# Reading an interface on ribosomal RNA small subunit methyltransferase G

## The starting design and how it sits

The target is ribosomal RNA small subunit methyltransferase G, an enzyme that methylates ribosomal RNA; the sequence used may be one domain of it. The binder is an 84-residue helical miniprotein. Every structure here is a computed model, and every verdict on binding is inferred from such models, not measured.

Target sequence: MTVQQRRRPPIASRETLQALLSEGAQALGVALSDAQRGALLDYVALLAKWNAVYNLTAIRDPRQMLIQHILDSLSIVPHLGAHGAAAAALDVGSGGGLPGVVLAIALPGWRVTLNDIVHKKSAFQNQAKAELKLGNLSVVTGRVETLRPGADVPAKFDVIVSRAFADLADFVTLARHLVAPGGSIWAMKGVRPDEEIGRLPDGARVKQMIRLTVPSLDAERHLIEVELDEAI

Starting binder sequence: EEDEDDFTPEEIKQMFKKAKEAGWSKEEKLDLLVFLFFLEGGKPESVEEFKKFLRENPDEIFEKIEKMNYYELMDFLRREARRR

Computed backbone of the complex, before any changes:
Amino acid sequence: MTVQQRRRPPIASRETLQALLSEGAQALGVALSDAQRGALLDYVALLAKWNAVYNLTAIRDPRQMLIQHILDSLSIVPHLGAHGAAAAALDVGSGGGLPGVVLAIALPGWRVTLNDIVHKKSAFQNQAKAELKLGNLSVVTGRVETLRPGADVPAKFDVIVSRAFADLADFVTLARHLVAPGGSIWAMKGVRPDEEIGRLPDGARVKQMIRLTVPSLDAERHLIEVELDEAI
Amino acid sequence: EEDEDDFTPEEIKQMFKKAKEAGWSKEEKLDLLVFLFFLEGGKPESVEEFKKFLRENPDEIFEKIEKMNYYELMDFLRREARRR
């Protein structure tokens, strides 16, 4: 890596990205097989390729995609372990498939559903499912608050996650009808959402708030687990 | 606003133009057709059959598509999605 600030940095090779992924996953305590690492690198390549023709994500550099999308998404995996090797997850407002595609690759025993209201995003998610051969990934288009268990999705979810919601209380309000017994809503946030926590609706409370350390990322990241009171 | 609704005819043209400028191969350009197939209701379990169809006559398919207007292209893709 040259110190010449006037020159563009080299485009990272697949070998360079693989090393960064392996080091980052190890630092996060996430065990990945060769096949899983290959799939994650294929996903980075897919994001980069499509970003050239359709503004799918603001991050265009494959190295930054790996850090800000892949490692960022992997950072939550160790904290989802209470659900074991088999769980159902919903990714709300999933966009290019984040974190949901990464979860489907890292947790192959899980059933992961991607949700977005934007038809263009759902079409890309289906592309990613097909190209990456993710049999455990499903895509549903629509407003999350309108999805009906047993109709629009097969059942309620153990994990409902989002990186997309600006407001935690809105996320909880719109998604809580989809939470299975014993399940939780998980919000990926940058800064601590103290004011948003104060606005949580009745019957919802923070179970844990985790400060994430995302390898090679110099930014605050937090994971908020919200649990619901049992219905009476 | 950026990811709302269906693509306009101009946006579809721009996708093909940008793919050409980015140096996409013929195989990679088939991925644009697969993407539009999904937009028109194509199912993920049908994609390999659709790709096989496209690969049987790729130059003929691309030549035909280059001559289609937006409505002809989307109607073509919608019919292929329904056939599967």
């Amino acid at each position: 890596m040259t110190v010449q600030q006037r020159r563009r940095p080299p485009i990272a090779s697949r070998e360079t990205l693989q090393a960064l992924l392996s080091e980052g996953a190890q630092a996060l305590g996430v065990a990945l097989s060769d096949a899983q690492r290959g799939a994650l690198l294929d996903y980075v390549a897919l994001l980069a390729k499509w970003n050239a023709v359709y503004n799918l994500t603001a991050i265009r550099d494959p190295r930054q995609m790996l850090i800000q999308h892949i490692l960022d998404s992997l950072s939550i995996v160790p904290h989802l372990g209470a659900h074991g090797a088999a769980a159902a997850a919903l990714d709300v407002g999933s966009g290019g498939g984040l974190p949901g595609v990464v979860l489907a690759i890292a947790l192959p025993g899980w059933r992961v559903t991607l949700n977005d209201i934007v038809h263009k995003k759902s079409a890309f998610q289906n592309q990613a499912k097909a190209e990456l051969k993710l049999g455990n990934l499903s895509v549903v288009t629509g407003r999350v608050e309108t999805l009906r268990p047993g109709a629009d999705v097969p059942a309620k979810f153990d994990v409902i996650v989002s990186r997309a919601f600006a407001d935690l209380a809105d996320f909880v309000t719109l998604a809580r009808h989809l939470v299975a017994p014993g399940g939780s809503i998980w919000a990926m946030k940058g800064v601590r959402p103290d004011e948003e926590i104060g606005r949580l609706p009745d019957g919802a409370r923070v179970k844990q708030m985790i400060r994430l350390t995302v390898p090679s990322l110099d930014a605050e990241r937090h994971l908020i687990e919200v649990e619901l009171d049992e219905a009476i | 606003e950026e990811d709302e609704d269906d693509f306009t005819p101009e946006e579809i043209k721009q996708m093909f133009k940008k793919a050409k400028e980015a140096g996409w191969s013929k195989e990679e350009k088939l991925d644009l057709l697969v993407f539009l197939f999904f937009l028109e209701g194509g199912k993920p379990e049908s994609v390999e059959e659709f790709k096989k169809f496209l690969r049987e006559n790729p130059d003929e398919i691309f030549e035909k598509i280059e001559k289609m207007n937006y409505y002809e292209l989307m109607d073509f893709l919608r019919r292929e999605a329904r056939r599967r």

The binder's loop before its first helix lies near the target's Lys120: Glu4 makes a backbone hydrogen bond to it and Phe7 rests on it and on Tyr54. In helix 1, Glu11 forms a salt bridge with Lys120, while Lys18 lies along Val53. Trp24, in the next loop, covers Lys49, Trp50 and Val53.

Helix 2 fills the middle. Glu28 and Asp31 sit by Lys49, Leu32 and Phe35 meet Trp50, and Phe35, Phe38 and Leu39 all touch Ala123. In helix 3, Pro44 reaches Asn126 and Lys129, and Val47 meets Ala130. This design is the first baseline; each variant below is compared with the best design so far.

## D5W with D6H

How would you rate D5W and D6H together for affinity: positive, negative or null? Negative, most likely; the variant is predicted to bind worse, and the baseline stays. Both swaps are in the binder's first loop, where Asp5 and Asp6 lie at the edge of Lys120. Trp5 settles on His119 instead, and His6 has only slight contact with Lys120. One possible cost is losing Asp5's negative charge near a lysine, but the pair cannot be separated.

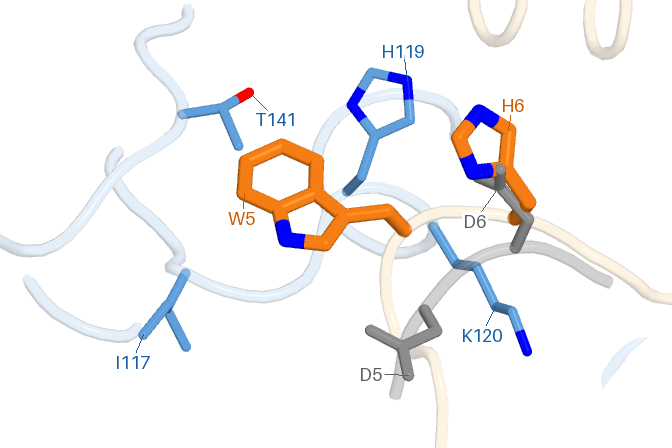
Close-up of D5W and D6H, with the old side chains gray, the new ones orange and the target's Ile117, His119, Lys120 and Thr141 blue. Each close-up shows one of several predicted models, with close polar atoms joined by dashes; the discussion ignores those that don't recur across predictions.

## D3E with V34M

Suppose the variant carrying D3E and V34M were built: would it beat the baseline at binding the target? Probably not; it is predicted to fall short, and the baseline is kept. Asp3, in the first loop, has a marginal contact with Lys120 that Glu3 does not hold. In helix 2, Val34 and Met34 alike only brush Gln127. Changes this small do not really explain the result.

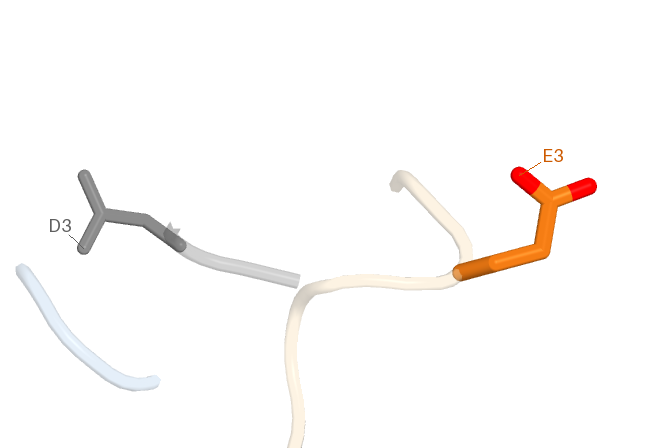
Close-up of D3E, with the old binder laid onto the new pose and no target residue close enough to be drawn.

## K18E

Is it true that K18E would leave binding to the target unaffected? No, binding would drop, and the predicted loss is large, so the baseline stands. Lys18 is in helix 1, its side chain lying along the target's Val53. With Glu18, the model no longer places the binder reliably at the site. Glutamate is shorter than lysine and carries the opposite charge, so it probably cannot cover Val53 in the same way. This swap was made alone, so the loss is its own.

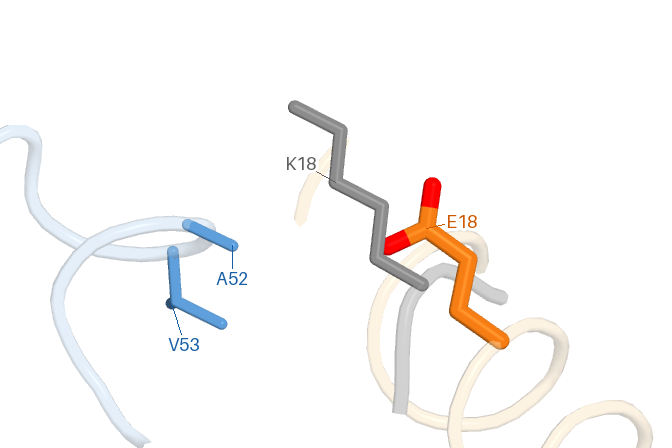
Close-up of K18E, showing the target's Ala52 and Val53.

## F7A with E28K

Would the variant with F7A and E28K be a stronger or a weaker candidate for binding the target? Weaker, it seems, by prediction, and the baseline does not change. In the first loop, Ala7 still touches Lys120 but loses Tyr54. In helix 2, Glu28 rests against Lys49, and Lys28 has no lasting contact there. Two lysines facing each other would be expected to repel, though the shared result cannot be pinned on either swap.

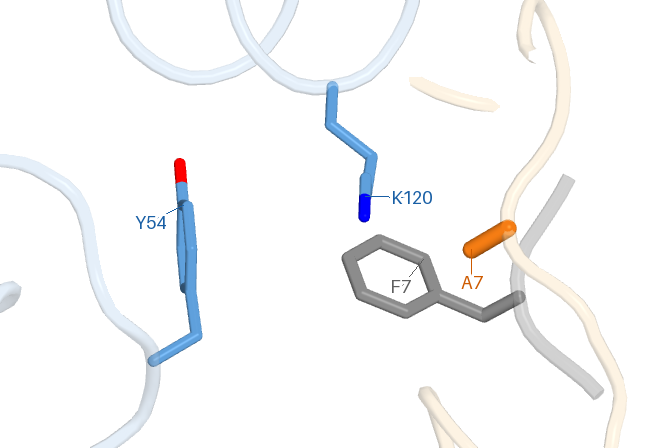
Close-up of F7A, showing the target's Tyr54 and Lys120.

## K29Q with L39F

Would K29Q and L39F strengthen how the binder grips the target? Yes, the grip is predicted to be better, and this variant becomes the baseline. Both positions are in helix 2. Residue 29 has no steady target contact before or after. Leu39 sits on Ala123, whereas Phe39 reaches His119 and Lys120, perhaps because its ring is larger.

Nearby, Asp5's side chain now hydrogen-bonds to the backbone of Lys120, Asp6 adds a backbone hydrogen bond to that residue, and Glu28 forms a salt bridge with Lys49. Phe7 and Phe35 let go of Tyr54, and Pro44 leaves Asn126, so those contacts are evidently not essential.

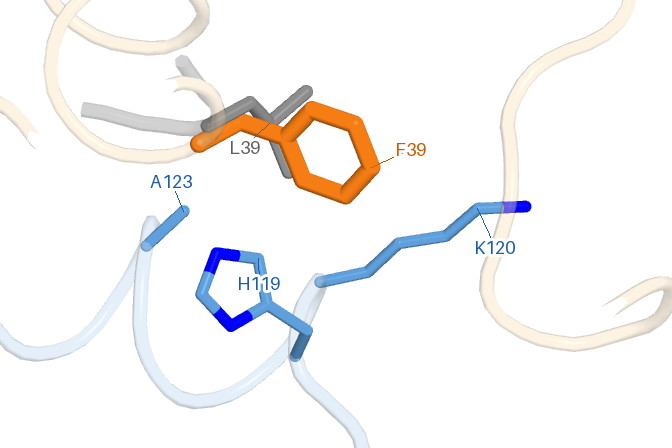
Close-up of L39F, showing the target's His119, Lys120 and Ala123.

## E28M with V47I

What rating do E28M and V47I earn for affinity: positive, negative or null? Negative, most likely, with a large predicted loss; the baseline is retained. In helix 2, Glu28 has both contact and a salt bridge with Lys49, and Met28 keeps neither. In helix 3, Ile47 touches Ala130 and Glu131 more fully than Val47 does. Methionine has no charge to offer Lys49, a likely handicap, but the swaps came as a pair.

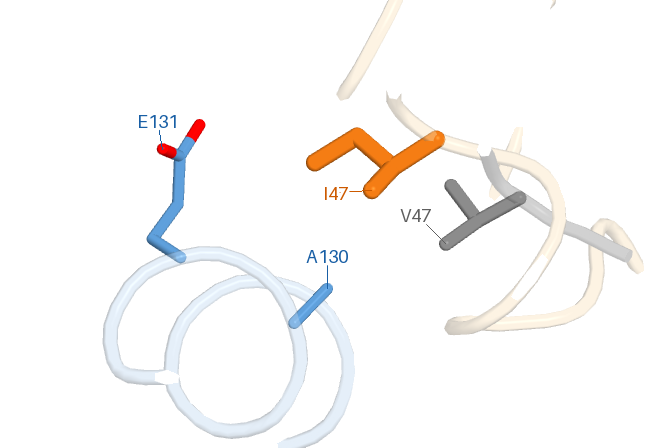
Close-up of V47I, showing the target's Ala130 and Glu131.

## E4K with F35V

If the variant with E4K and F35V were made, would it outdo the baseline at binding the target? Probably not; it is predicted to bind worse, and the baseline remains. Glu4, in the first loop, touches Lys120 only lightly, and Lys4 has no steady contact. In helix 2, Phe35 covers Trp50, Ala123 and Phe124 and makes a backbone hydrogen bond to Gln127. Val35 keeps Trp50 and Ala123 and gains Tyr54, but loses the other two. Valine's smaller, non-aromatic side chain probably fills this greasy patch less well.

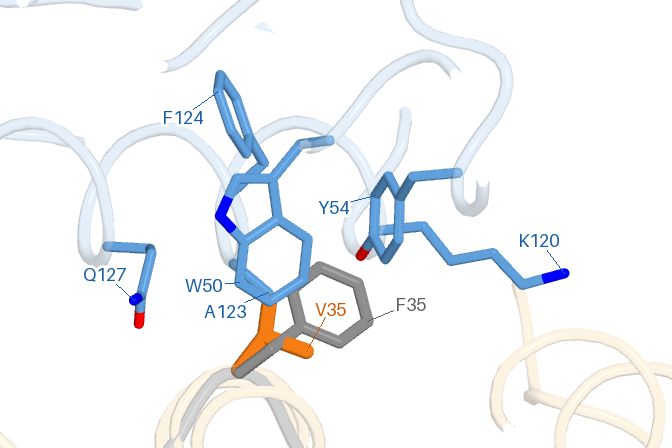
Close-up of F35V, showing the target's Trp50, Tyr54, Lys120, Ala123, Phe124 and Gln127.

## W24F with D31N

Is it true that W24F and D31N would leave binding to the target unaffected? No, binding would drop, according to the prediction, and the baseline carries on. Phe24, in the loop between helices 1 and 2, still covers Lys49, Trp50 and Val53. In helix 2, Asn31 gives up Asp31's salt bridge with Lys49, yet gains hydrogen bonds to Gln127 and Glu131. Losing the charge opposite Lys49 may outweigh those gains, though W24F could share the blame.

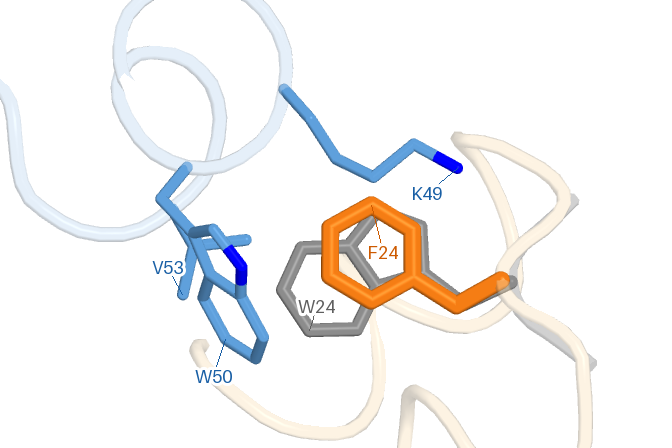
Close-up of W24F, showing the target's Lys49, Trp50 and Val53.

## E11N with F38M

Is the variant with E11N and F38M a stronger or a weaker candidate for binding the target? Much weaker, it seems, by prediction; the baseline holds. In helix 1, Glu11 has a salt bridge with Lys120, and Asn11, which is uncharged, keeps only a glancing contact. In helix 2, Phe38 spans Ala123, Asn126 and Gln127, while Met38 keeps only Asn126. The lost charge pairing is a plausible cause, but the two swaps cannot be told apart.

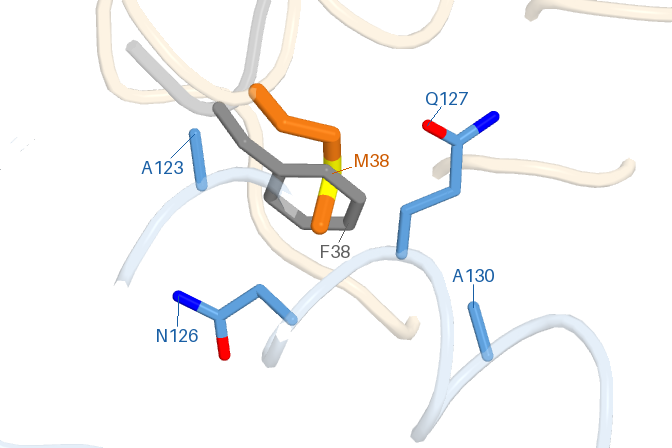
Close-up of F38M, showing the target's Ala123, Asn126, Gln127 and Ala130.

## D31Y with F39L

Would D31Y and F39L tighten the binder's hold on the target? No, they are predicted to weaken it greatly, and the baseline is unchanged. Both are in helix 2. Tyr31 loses the salt bridge with Lys49 and makes a backbone hydrogen bond to Gln127. Leu39 stays on His119 and regains Ala123, but leaves Lys120. As with D31N, the missing negative charge beside Lys49 may matter, with F39L a possible contributor.

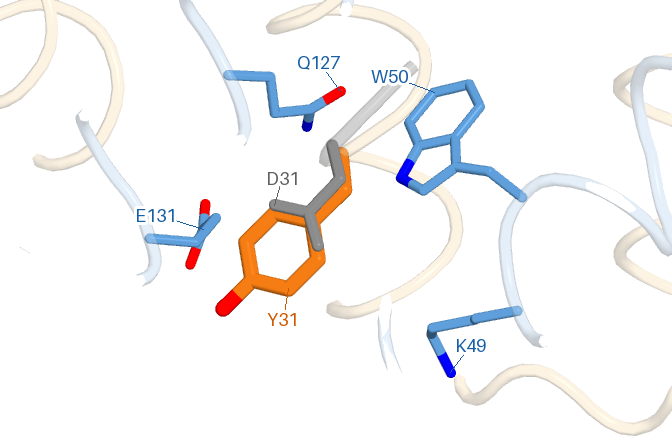
Close-up of D31Y, showing the target's Lys49, Trp50, Gln127 and Glu131.

## D6N

How does D6N rate for affinity: positive, negative or null? Null, most likely; predicted binding is about the same, and the baseline is not replaced. Asp6 is in the first loop and makes a backbone hydrogen bond to Lys120, as does Asn6. Because the contact comes from the backbone, the side chain's charge probably counts for little here.

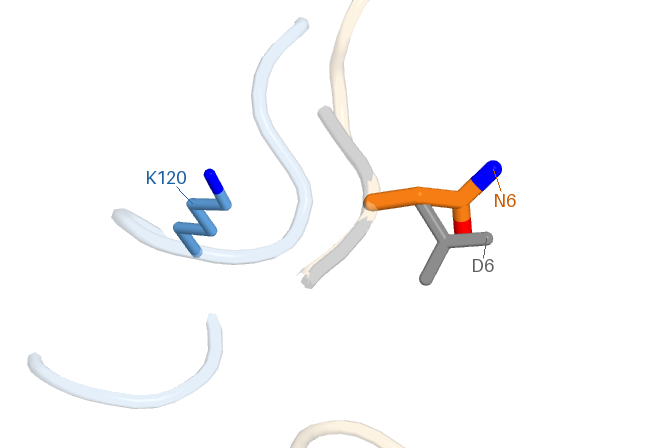
Close-up of D6N, showing the target's Lys120.

## A19G with P44I

Were the variant with A19G and P44I built, would it beat the baseline at binding the target? Probably not; it is predicted to fall far short, and the baseline stays in place. In helix 1, residue 19 only skims Val53, as alanine or as glycine. In helix 3, Pro44 lies on Lys129, but Ile44 has no steady contact. Glu28 also loses Lys49, and Asp6 loses its hydrogen bond to Lys120. The binder seems to have shifted as a whole, and the contacts do not show which swap is responsible.

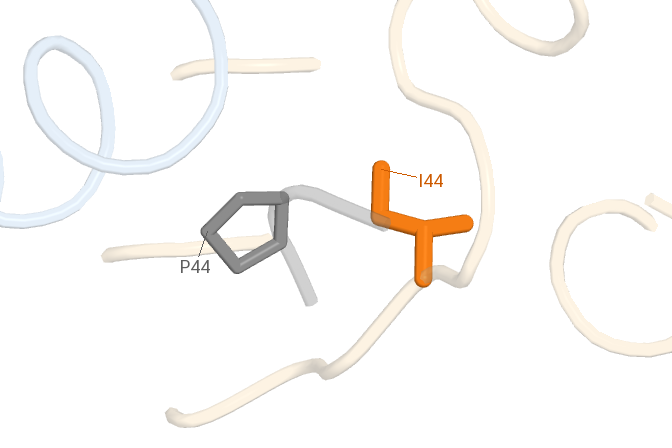
Close-up of P44I, with the old binder laid onto the new pose and no target residue close enough to be drawn.

## V34A

Is it true that V34A would leave binding to the target unaffected? No, binding would drop, by prediction, and the baseline is kept. Val34, in helix 2, lies against Gln127, and Ala34 scarcely reaches it, even as Pro44 picks up Asn126. Alanine's smaller side chain probably covers less. Here the swap stands alone, so the loss belongs to it.

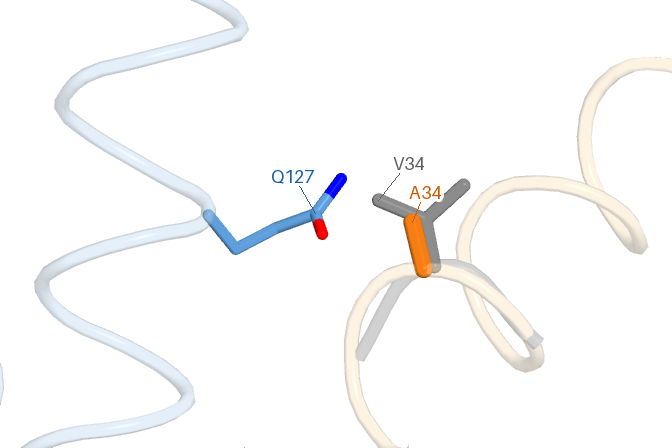
Close-up of V34A, showing the target's Gln127.

## F38L

Would the F38L variant be a stronger or a weaker candidate for binding the target? Stronger, it seems, by prediction, and it becomes the new baseline. In helix 2, Leu38 keeps Asn126 and Gln127 but gives up Ala123. Phe39 takes over Ala123, Pro44 reaches Asn126, and Asp31 adds a backbone hydrogen bond to Gln127, while Val34 loses its hold on Gln127. The smaller leucine may leave room for its neighbors to close in. Made alone, the swap earns the gain.

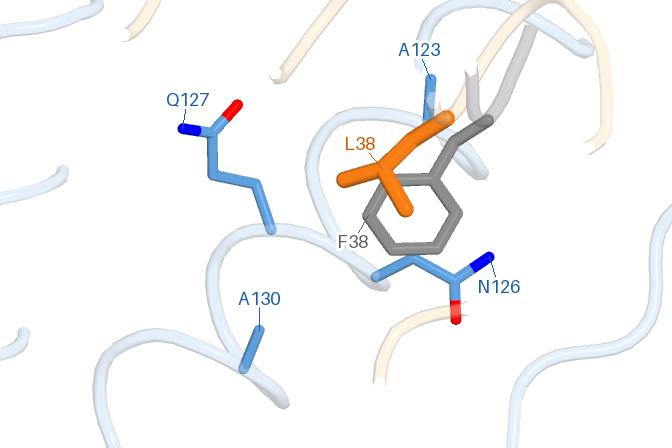
Close-up of F38L, showing the target's Ala123, Asn126, Gln127 and Ala130.

## L32I with E56K

Would L32I and E56K strengthen how the binder grips the target? Yes, predicted binding improves, and the variant takes over as the baseline. In helix 2, Ile32 rests on Trp50 just as Leu32 does. In helix 3, residue 56 has no steady target contact either way. Two backbone hydrogen bonds, from Glu4 to Lys120 and from Asp31 to Gln127, are even lost. The contacts therefore do not explain the gain, and neither swap can claim it.

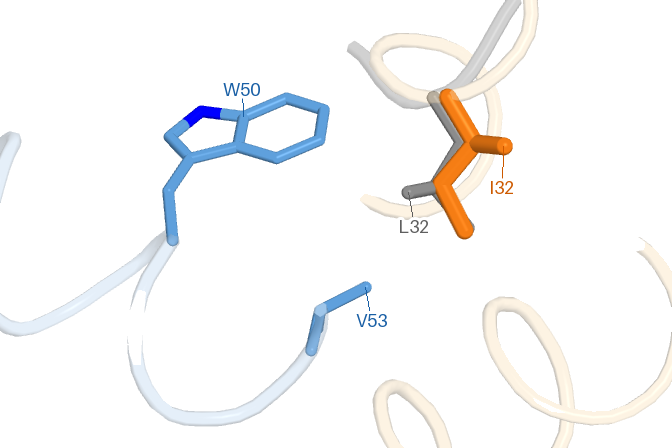
Close-up of L32I, showing the target's Trp50 and Val53.

## The best design

The last variant is the overall best, predicted to bind far better than the starting design. It carries K29Q, L32I, F38L, L39F and E56K.

Final binder sequence: EEDEDDFTPEEIKQMFKKAKEAGWSKEEQLDILVFLFLFEGGKPESVEEFKKFLRKNPDEIFEKIEKMNYYELMDFLRREARRR

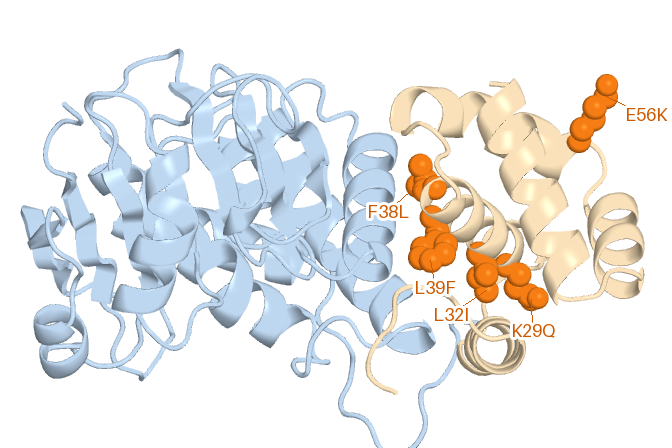
The whole final complex, with the target pale blue, the binder pale orange and the side chains that differ from the start shown as orange spheres.

## What this target wants from a binder

The predictions favor a greasy center framed by charges. In helix 2, position 35 suits a phenylalanine against Trp50, Ala123 and Phe124, and position 39 suits another beside His119 and Lys120; valine and leucine there appeared only in losing pairs. Position 38 favors leucine over phenylalanine, the clearest lesson in this region. Position 34 favors valine over alanine, and position 32 accepts isoleucine against Trp50.

Around that center, the target's lysines call for acids: Glu11 toward Lys120, and Glu28 and Asp31 toward Lys49. Every variant that removed one of these charges is predicted to be worse, though always with a second swap. Lys18 should stay, since glutamate there is costly on its own. Trp24 and Pro44 are best kept too, on less certain evidence. Position 6 tolerates asparagine, because its contact runs through the backbone.

What to avoid, then, is a lysine facing Lys49, a neutral residue in place of a paired acid, and a trimmed side chain at position 34. New contacts are no guarantee either: several losing variants gained some.